# Mutating an antibody Fv against a cyclic nucleotide-binding domain-containing protein

The target is a cyclic nucleotide-binding domain-containing protein from Pseudomonadota, or possibly one domain of it: MKKMELNSGNTIFKKGDPSDGLYIVGKGSVGIYFPTNHTMEKPDIVLKANEIVGEMGVIDIAPRMATAKALEDSVIIFVSTKEFEKKLEDSDMIIRGVMAILSERLRDIQKRR

The starting binder is an antibody Fv with heavy and light variable domains: VH: QVQLVESGGGVVRPGRSLRLSCAASGFTFSSYDMNWVRQAPGKGLEWVAYISNSGSRKYYRDSVKGRFTISRDDSKNTLYLQMNSLRTEDTAVYYCAREDHYIEGGVRFTQGMGVWGLGTTVTVSS VL: DIVMTQSPLSLSVTPGEPASISCRSSQSEENRYQPKLNDWYLQKPGHSPQLLIYLDSNLASGVPDRFSGSGSGTEYTLKISRVEAEDVGVYYCMQEVGDQDTFGQGTKLEIK

The site centres on the target's N-terminal M1 and the strand from K2 to L6. Strand residues I24, K27, N50 and I77 and the helix residue K87 complete it. Numbering runs sequentially along each chain shown, without an antibody numbering scheme.

Structures and outcomes alike are computed, so each verdict is a prediction rather than a measurement.

## Round 1: light D56E

What's the verdict on light D56E?

Favourable: predicted binding improves. The starting design cannot be placed reliably on the target, whereas the variant settles with E56, in CDR-L2, against target M1 and salt-bridged to target K87. Glutamate keeps aspartate's charge and adds a methylene group, so the benefit plausibly comes from longer reach. The mutation is carried forward.

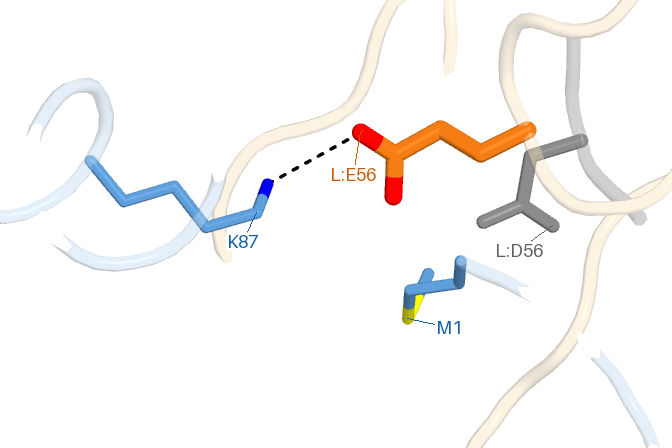
Light D56E is shown with the old side chain in gray, the new one in orange, and target M1 and K87 in blue. Each close-up shows one of several predicted models, with close polar atoms joined by dashes; only those that persist from model to model count as bonds in the text.

## Round 2: heavy Y50H and F109M

Are heavy Y50H and F109M deleterious to predicted binding?

No, together they are neutral. Heavy Y50 in CDR-H2 only grazes target E5, so little is lost when histidine lets go. In CDR-H3, methionine lies against target K2 and M4 as phenylalanine does, apparently serving as a similar nonpolar surface. Heavy T110 gains a hydrogen bond to the backbone of target K3, without a net benefit. Neither mutation is kept.

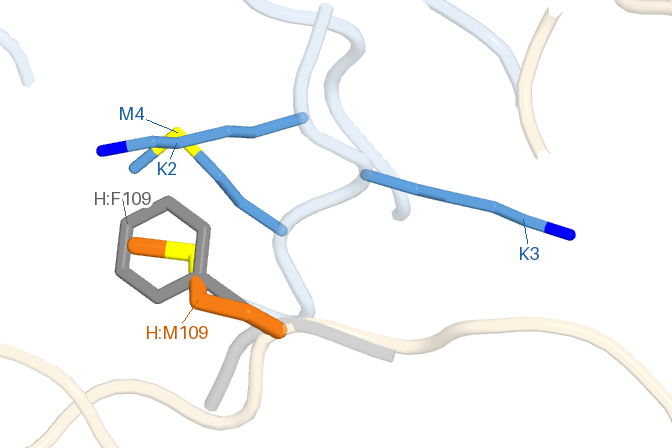
Heavy F109M is shown with target K2, K3 and M4.

## Round 3: light D99A

Is the light D99A variant predicted to bind more strongly or more weakly than the best design so far?

Neither, it is about on par. Aspartate and alanine at this CDR-L3 position both make only marginal contact with target K27. A salt bridge appears between heavy E99 and target K3 but brings no overall gain, and light D99 stays.

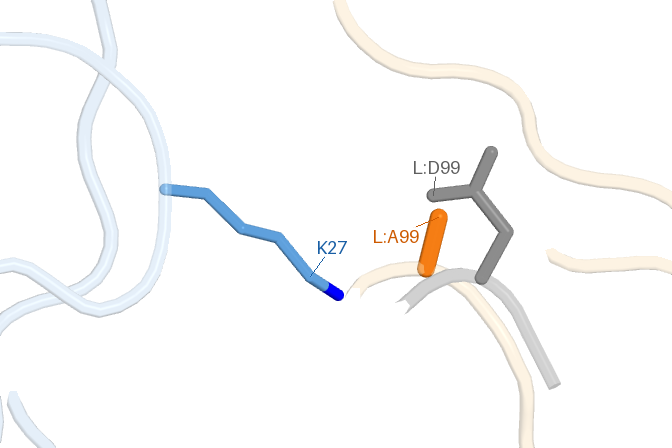
Light D99A is shown with target K27.

## Round 4: light P35S and E96W

Do light P35S and E96W disrupt the modelled association with the target?

Yes, severely, and the variant has no dependable placement. In the best design so far, P35 in CDR-L1 rests on target I24 and I77, while E96 in CDR-L3 forms salt bridges with target K3 and K27. Serine offers the isoleucines less nonpolar surface, and tryptophan puts uncharged bulk beside the lysines. Either could do the damage, and both are dropped.

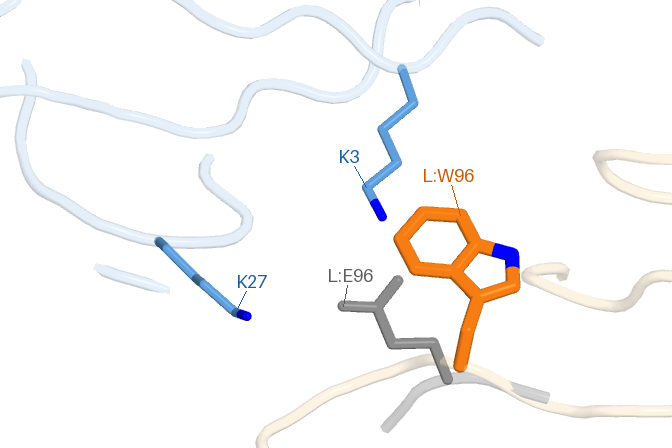
Light E96W is overlaid on the earlier design's pose, with target K3 and K27.

## Round 5: heavy Y102F and light E96D

What's the verdict on heavy Y102F with light E96D?

Unfavourable, with much weaker predicted binding and no reliable pose. Heavy Y102 in CDR-H3 merely brushes target K2, so suspicion falls on light E96D, whose shorter side chain may not reach target K3 and K27. The pairing leaves that unproven, and neither mutation is kept.

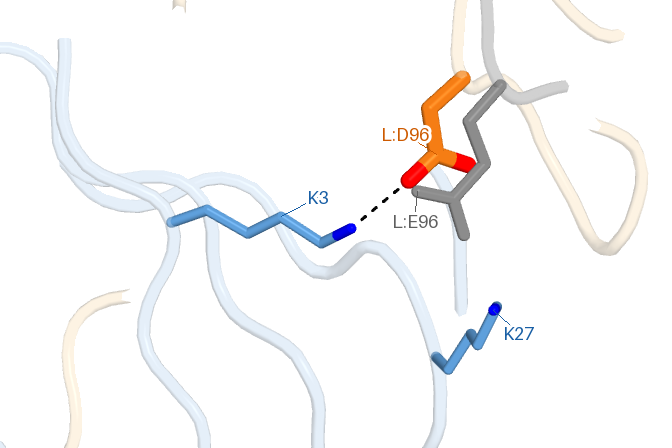
Light E96D is shown with target K3 and K27.

## Round 6: heavy Y59W and light L55W

Are heavy Y59W and light L55W deleterious to predicted binding?

Yes, highly deleterious, and the binder's placement becomes uncertain. Before the change, heavy Y59 in CDR-H2 just skims target K27, while light L55 in CDR-L2 sits against target K2 and K3. Tryptophan may be too large for the leucine's space, though the two effects cannot be separated. Both mutations are discarded.

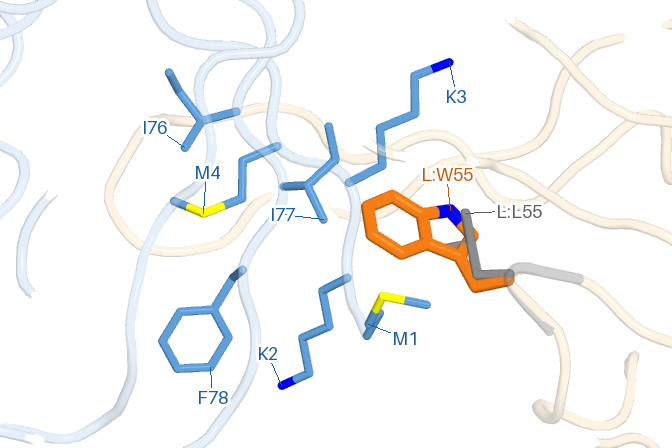
Light L55W is overlaid on the earlier design's pose, with target M1 to M4 and I76 to F78.

## Round 7: heavy F109Y and T110F

Is the variant with heavy F109Y and T110F a stronger or weaker binder in the prediction?

Much stronger than the best design so far. Both residues are in CDR-H3, alongside the target's N-terminal strand. Tyrosine at heavy 109 preserves the contacts with target K2 and M4. Phenylalanine at heavy 110 keeps threonine's main-chain hydrogen bond to target K3 and its contact with target E5, and adds packing against target K3 and V75. Heavy D33 also no longer sits close to the like-charged target E5.

The new ring probably helps by covering the hydrocarbon stems of the lysine and glutamate, but the tyrosine may contribute too. Both mutations are carried forward.

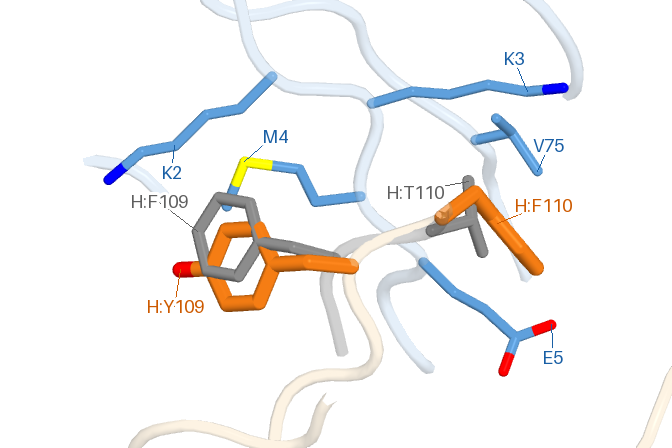
Heavy T110F and F109Y are shown with target K2, K3, M4, E5 and V75.

## Round 8: light Y33N and D101R

Do light Y33N and D101R disrupt the modelled association?

No, they promote it. Light 33 in CDR-L1 has only a glancing contact with target N50, before and after. In CDR-L3, D101 has no lasting target contact, and its arginine replacement lies near target K3, where like charges would ordinarily repel. These contacts do not explain the gain. Both mutations are kept.

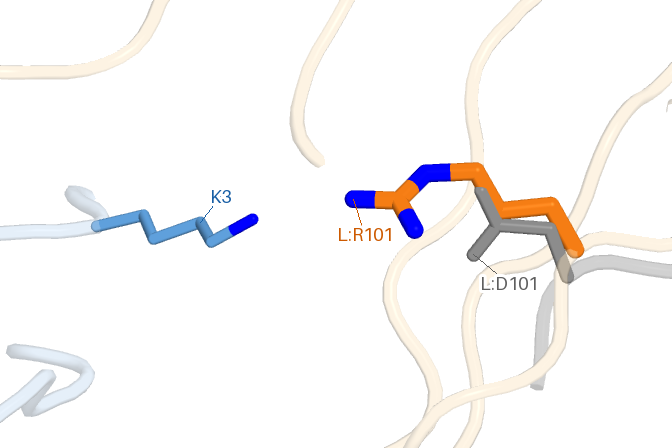
Light D101R is shown with target K3.

## Round 9: heavy F110G

What's the verdict on heavy F110G?

Unfavourable, with weaker predicted binding. Glycine retains the main-chain hydrogen bond to target K3 but loses the ring's packing against target K3 and E5. Heavy D33 is again close to target E5, and a new salt bridge from heavy E104 to target K2 fails to compensate. This single mutation indicates that the side chain matters beyond the backbone pairing, so heavy F110 stays.

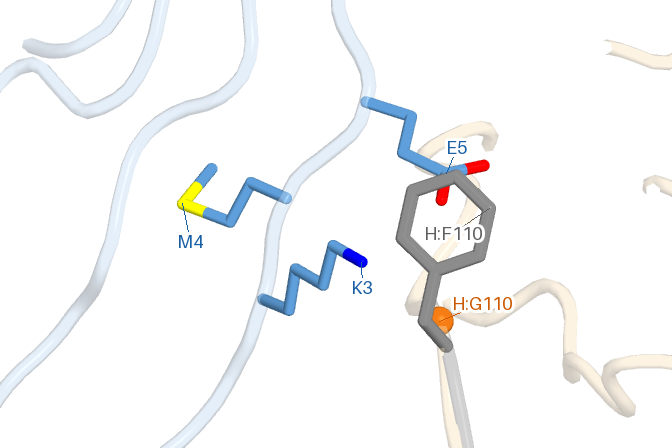
Heavy F110G is shown with target K3, M4 and E5.

## Round 10: heavy Y59D

Is heavy Y59D deleterious to predicted binding?

No, it is neutral. In the best design so far, this tyrosine leans on target K27. Aspartate might be expected to attract the lysine, yet it makes no stable target contact, and the salt bridge that light D99 now forms with target K27 disappears as well. Those contacts seem dispensable. The mutation is not adopted.

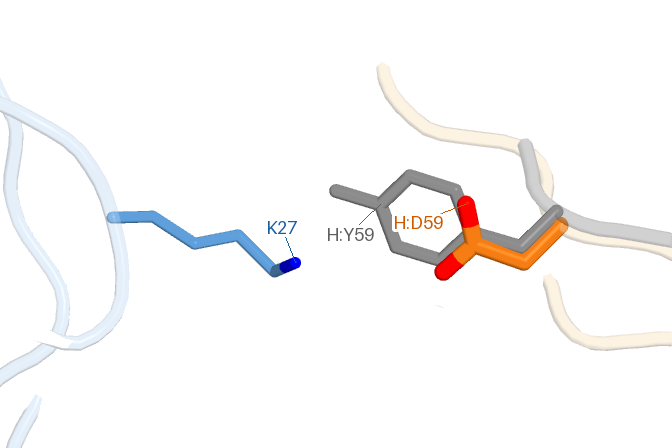
Heavy Y59D is shown with target K27.

## Round 11: heavy R57Q and F110E

Is the variant with heavy R57Q and F110E predicted to be a stronger or weaker binder?

Weaker than the best design so far. Heavy 57 in CDR-H2 hardly meets target K27 as either residue. Glutamate at heavy 110 keeps the backbone bond to target K3 and the packing against target K3 and E5, but puts a negative charge beside E5, which heavy D33 also approaches. Repulsion is the likely cost, and a new hydrogen bond from heavy Y59 to target K27 does not rescue the variant. Both mutations are dropped.

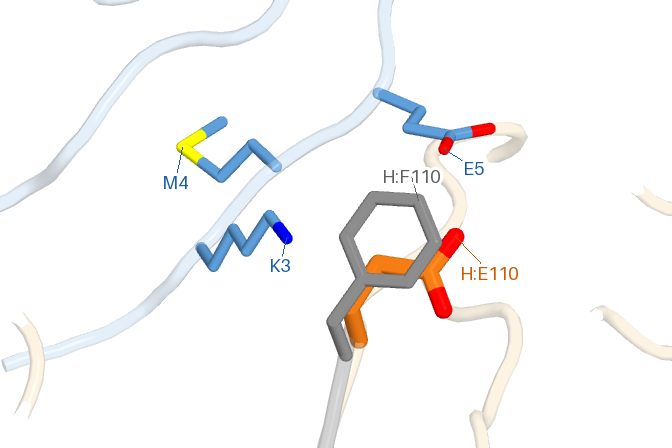
Heavy F110E is shown with target K3, M4 and E5.

## Round 12: light N58S

Does light N58S disrupt the modelled association?

No, association is essentially unaffected. This CDR-L2 asparagine hydrogen-bonds to the backbone of target M1, which the shorter serine scarcely reaches. The bond appears to be worth little, perhaps because water can readily replace it at a chain end. Light N58 stays.

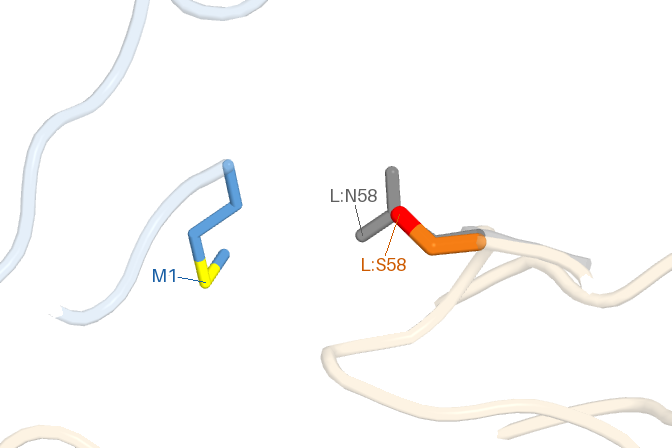
Light N58S is shown with target M1.

## Round 13: heavy Y109W and light N58S

What's the verdict on heavy Y109W with light N58S?

Unfavourable, with far weaker predicted binding. Light S58 loses steady contact with the target, but N58S is neutral alone, which points to the tryptophan or the combination. Heavy W109 still meets target K2 and M4, while heavy F110 gains contact with target M4 and light L37 with target M1. The contacts therefore leave the loss unexplained, although the larger ring may strain the fit. Neither mutation is kept.

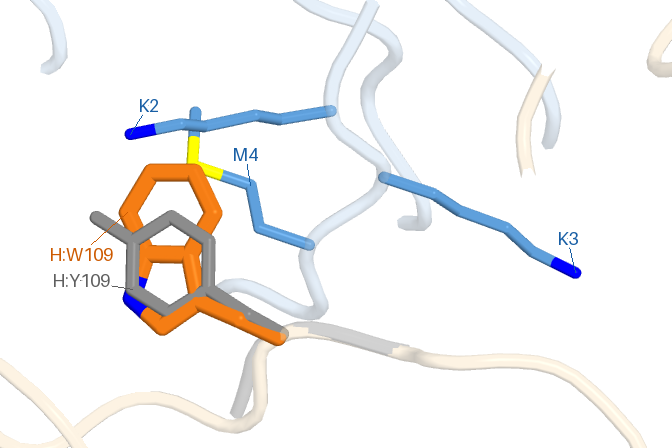
Heavy Y109W is shown with target K2, K3 and M4.

## Round 14: heavy Y59N and R108G

Are heavy Y59N and R108G deleterious to predicted binding?

Yes, very much so. Heavy R108 in CDR-H3 holds target E5 through a main-chain hydrogen bond, packing and a salt bridge. Glycine keeps only the hydrogen bond and may loosen the loop. Asparagine at heavy 59 gives up the contact with target K27, but Y59D does so harmlessly, making R108G the likelier cause. Both are discarded.

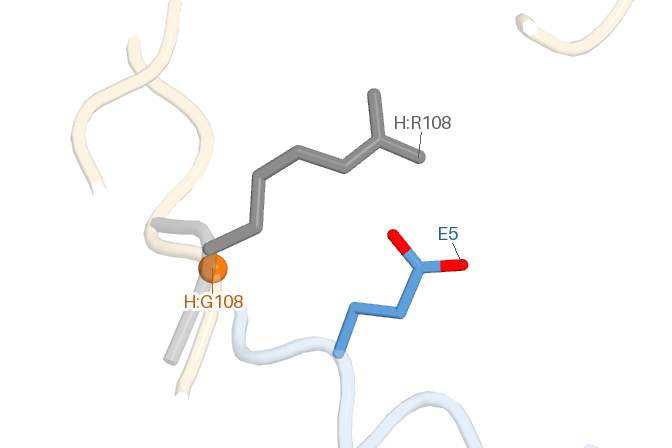
Heavy R108G is shown with target E5.

## Round 15: light P35N

Is the light P35N variant predicted to bind more strongly or more weakly than the best design so far?

Neither, the two are about level. Proline contacts target I24 and I77, whereas asparagine keeps I24, loses I77 and adds a backbone hydrogen bond with target N50. The exchange seems to balance out, and light P35 stays. This tolerance also hints that light E96W is the main problem in round 4, though serine may behave differently from asparagine.

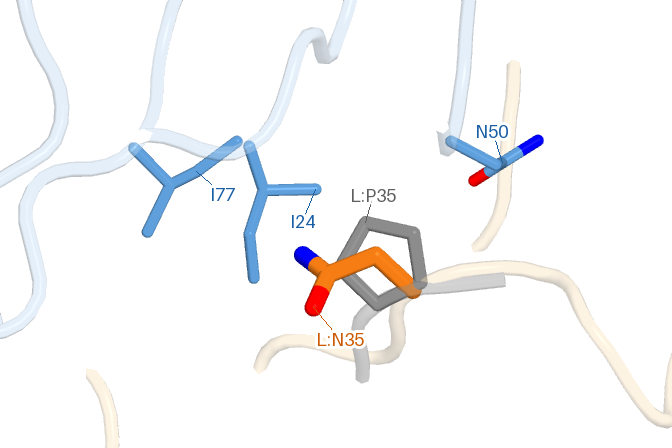
Light P35N is shown with target I24, N50 and I77.

## Round 16: light L55Y

Does light L55Y disrupt the modelled association?

No, it is much the same. Tyrosine lies against target M1, K2 and K3 as leucine does, and light L37 picks up contact with target M1. An aromatic ring evidently fits, so any trouble from light L55W in round 6 would more likely reflect tryptophan's size or shape. The mutation is not adopted.

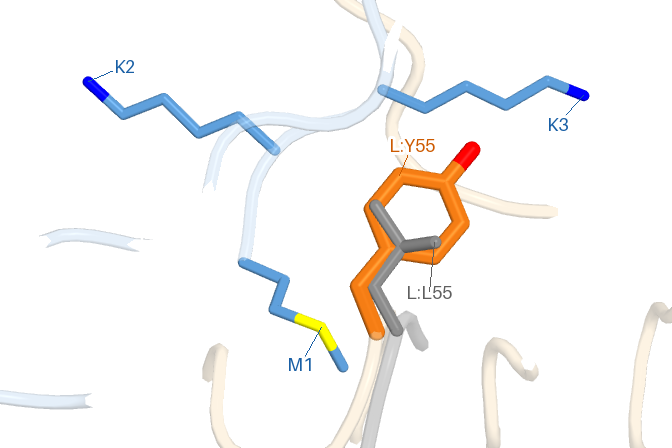
Light L55Y is shown with target M1, K2 and K3.

## The resulting design

The best design overall is that of round 8, combining heavy F109Y and T110F with light Y33N, D56E and D101R: VH: QVQLVESGGGVVRPGRSLRLSCAASGFTFSSYDMNWVRQAPGKGLEWVAYISNSGSRKYYRDSVKGRFTISRDDSKNTLYLQMNSLRTEDTAVYYCAREDHYIEGGVRYFQGMGVWGLGTTVTVSS VL: DIVMTQSPLSLSVTPGEPASISCRSSQSEENRNQPKLNDWYLQKPGHSPQLLIYLESNLASGVPDRFSGSGSGTEYTLKISRVEAEDVGVYYCMQEVGDQRTFGQGTKLEIK

It is predicted to bind far better than the starting design, with moderate confidence in the modelled interface.

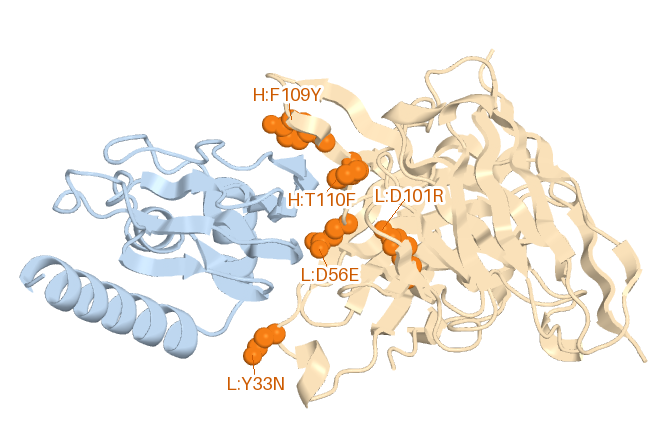
The whole final complex is shown with the target in pale blue, the binder in pale orange, and side chains that differ from the start as orange spheres.

## What does this target want from a binder?

The predictions favour a CDR-H3 that pairs its backbone with target K3 and E5 and covers that strand with side chains. They prefer arginine at heavy 108, facing target E5, and a large nonpolar residue such as phenylalanine at heavy 110. Between these, tyrosine suits target K2 and M4, and phenylalanine or methionine also appears acceptable.

On the light chain, they favour glutamate at 56 to reach target K87, and probably at 96 to reach target K3. Light 55 accepts leucine or tyrosine, and light 35 proline or asparagine. Heavy 59, light 58 and light 99 each tolerate the single mutation tried.

The predictions argue against glycine at heavy 110. On the less certain evidence of paired mutations, they also discourage an acid there, glycine at heavy 108, aspartate at light 96, and tryptophan at heavy 109, light 55 or light 96.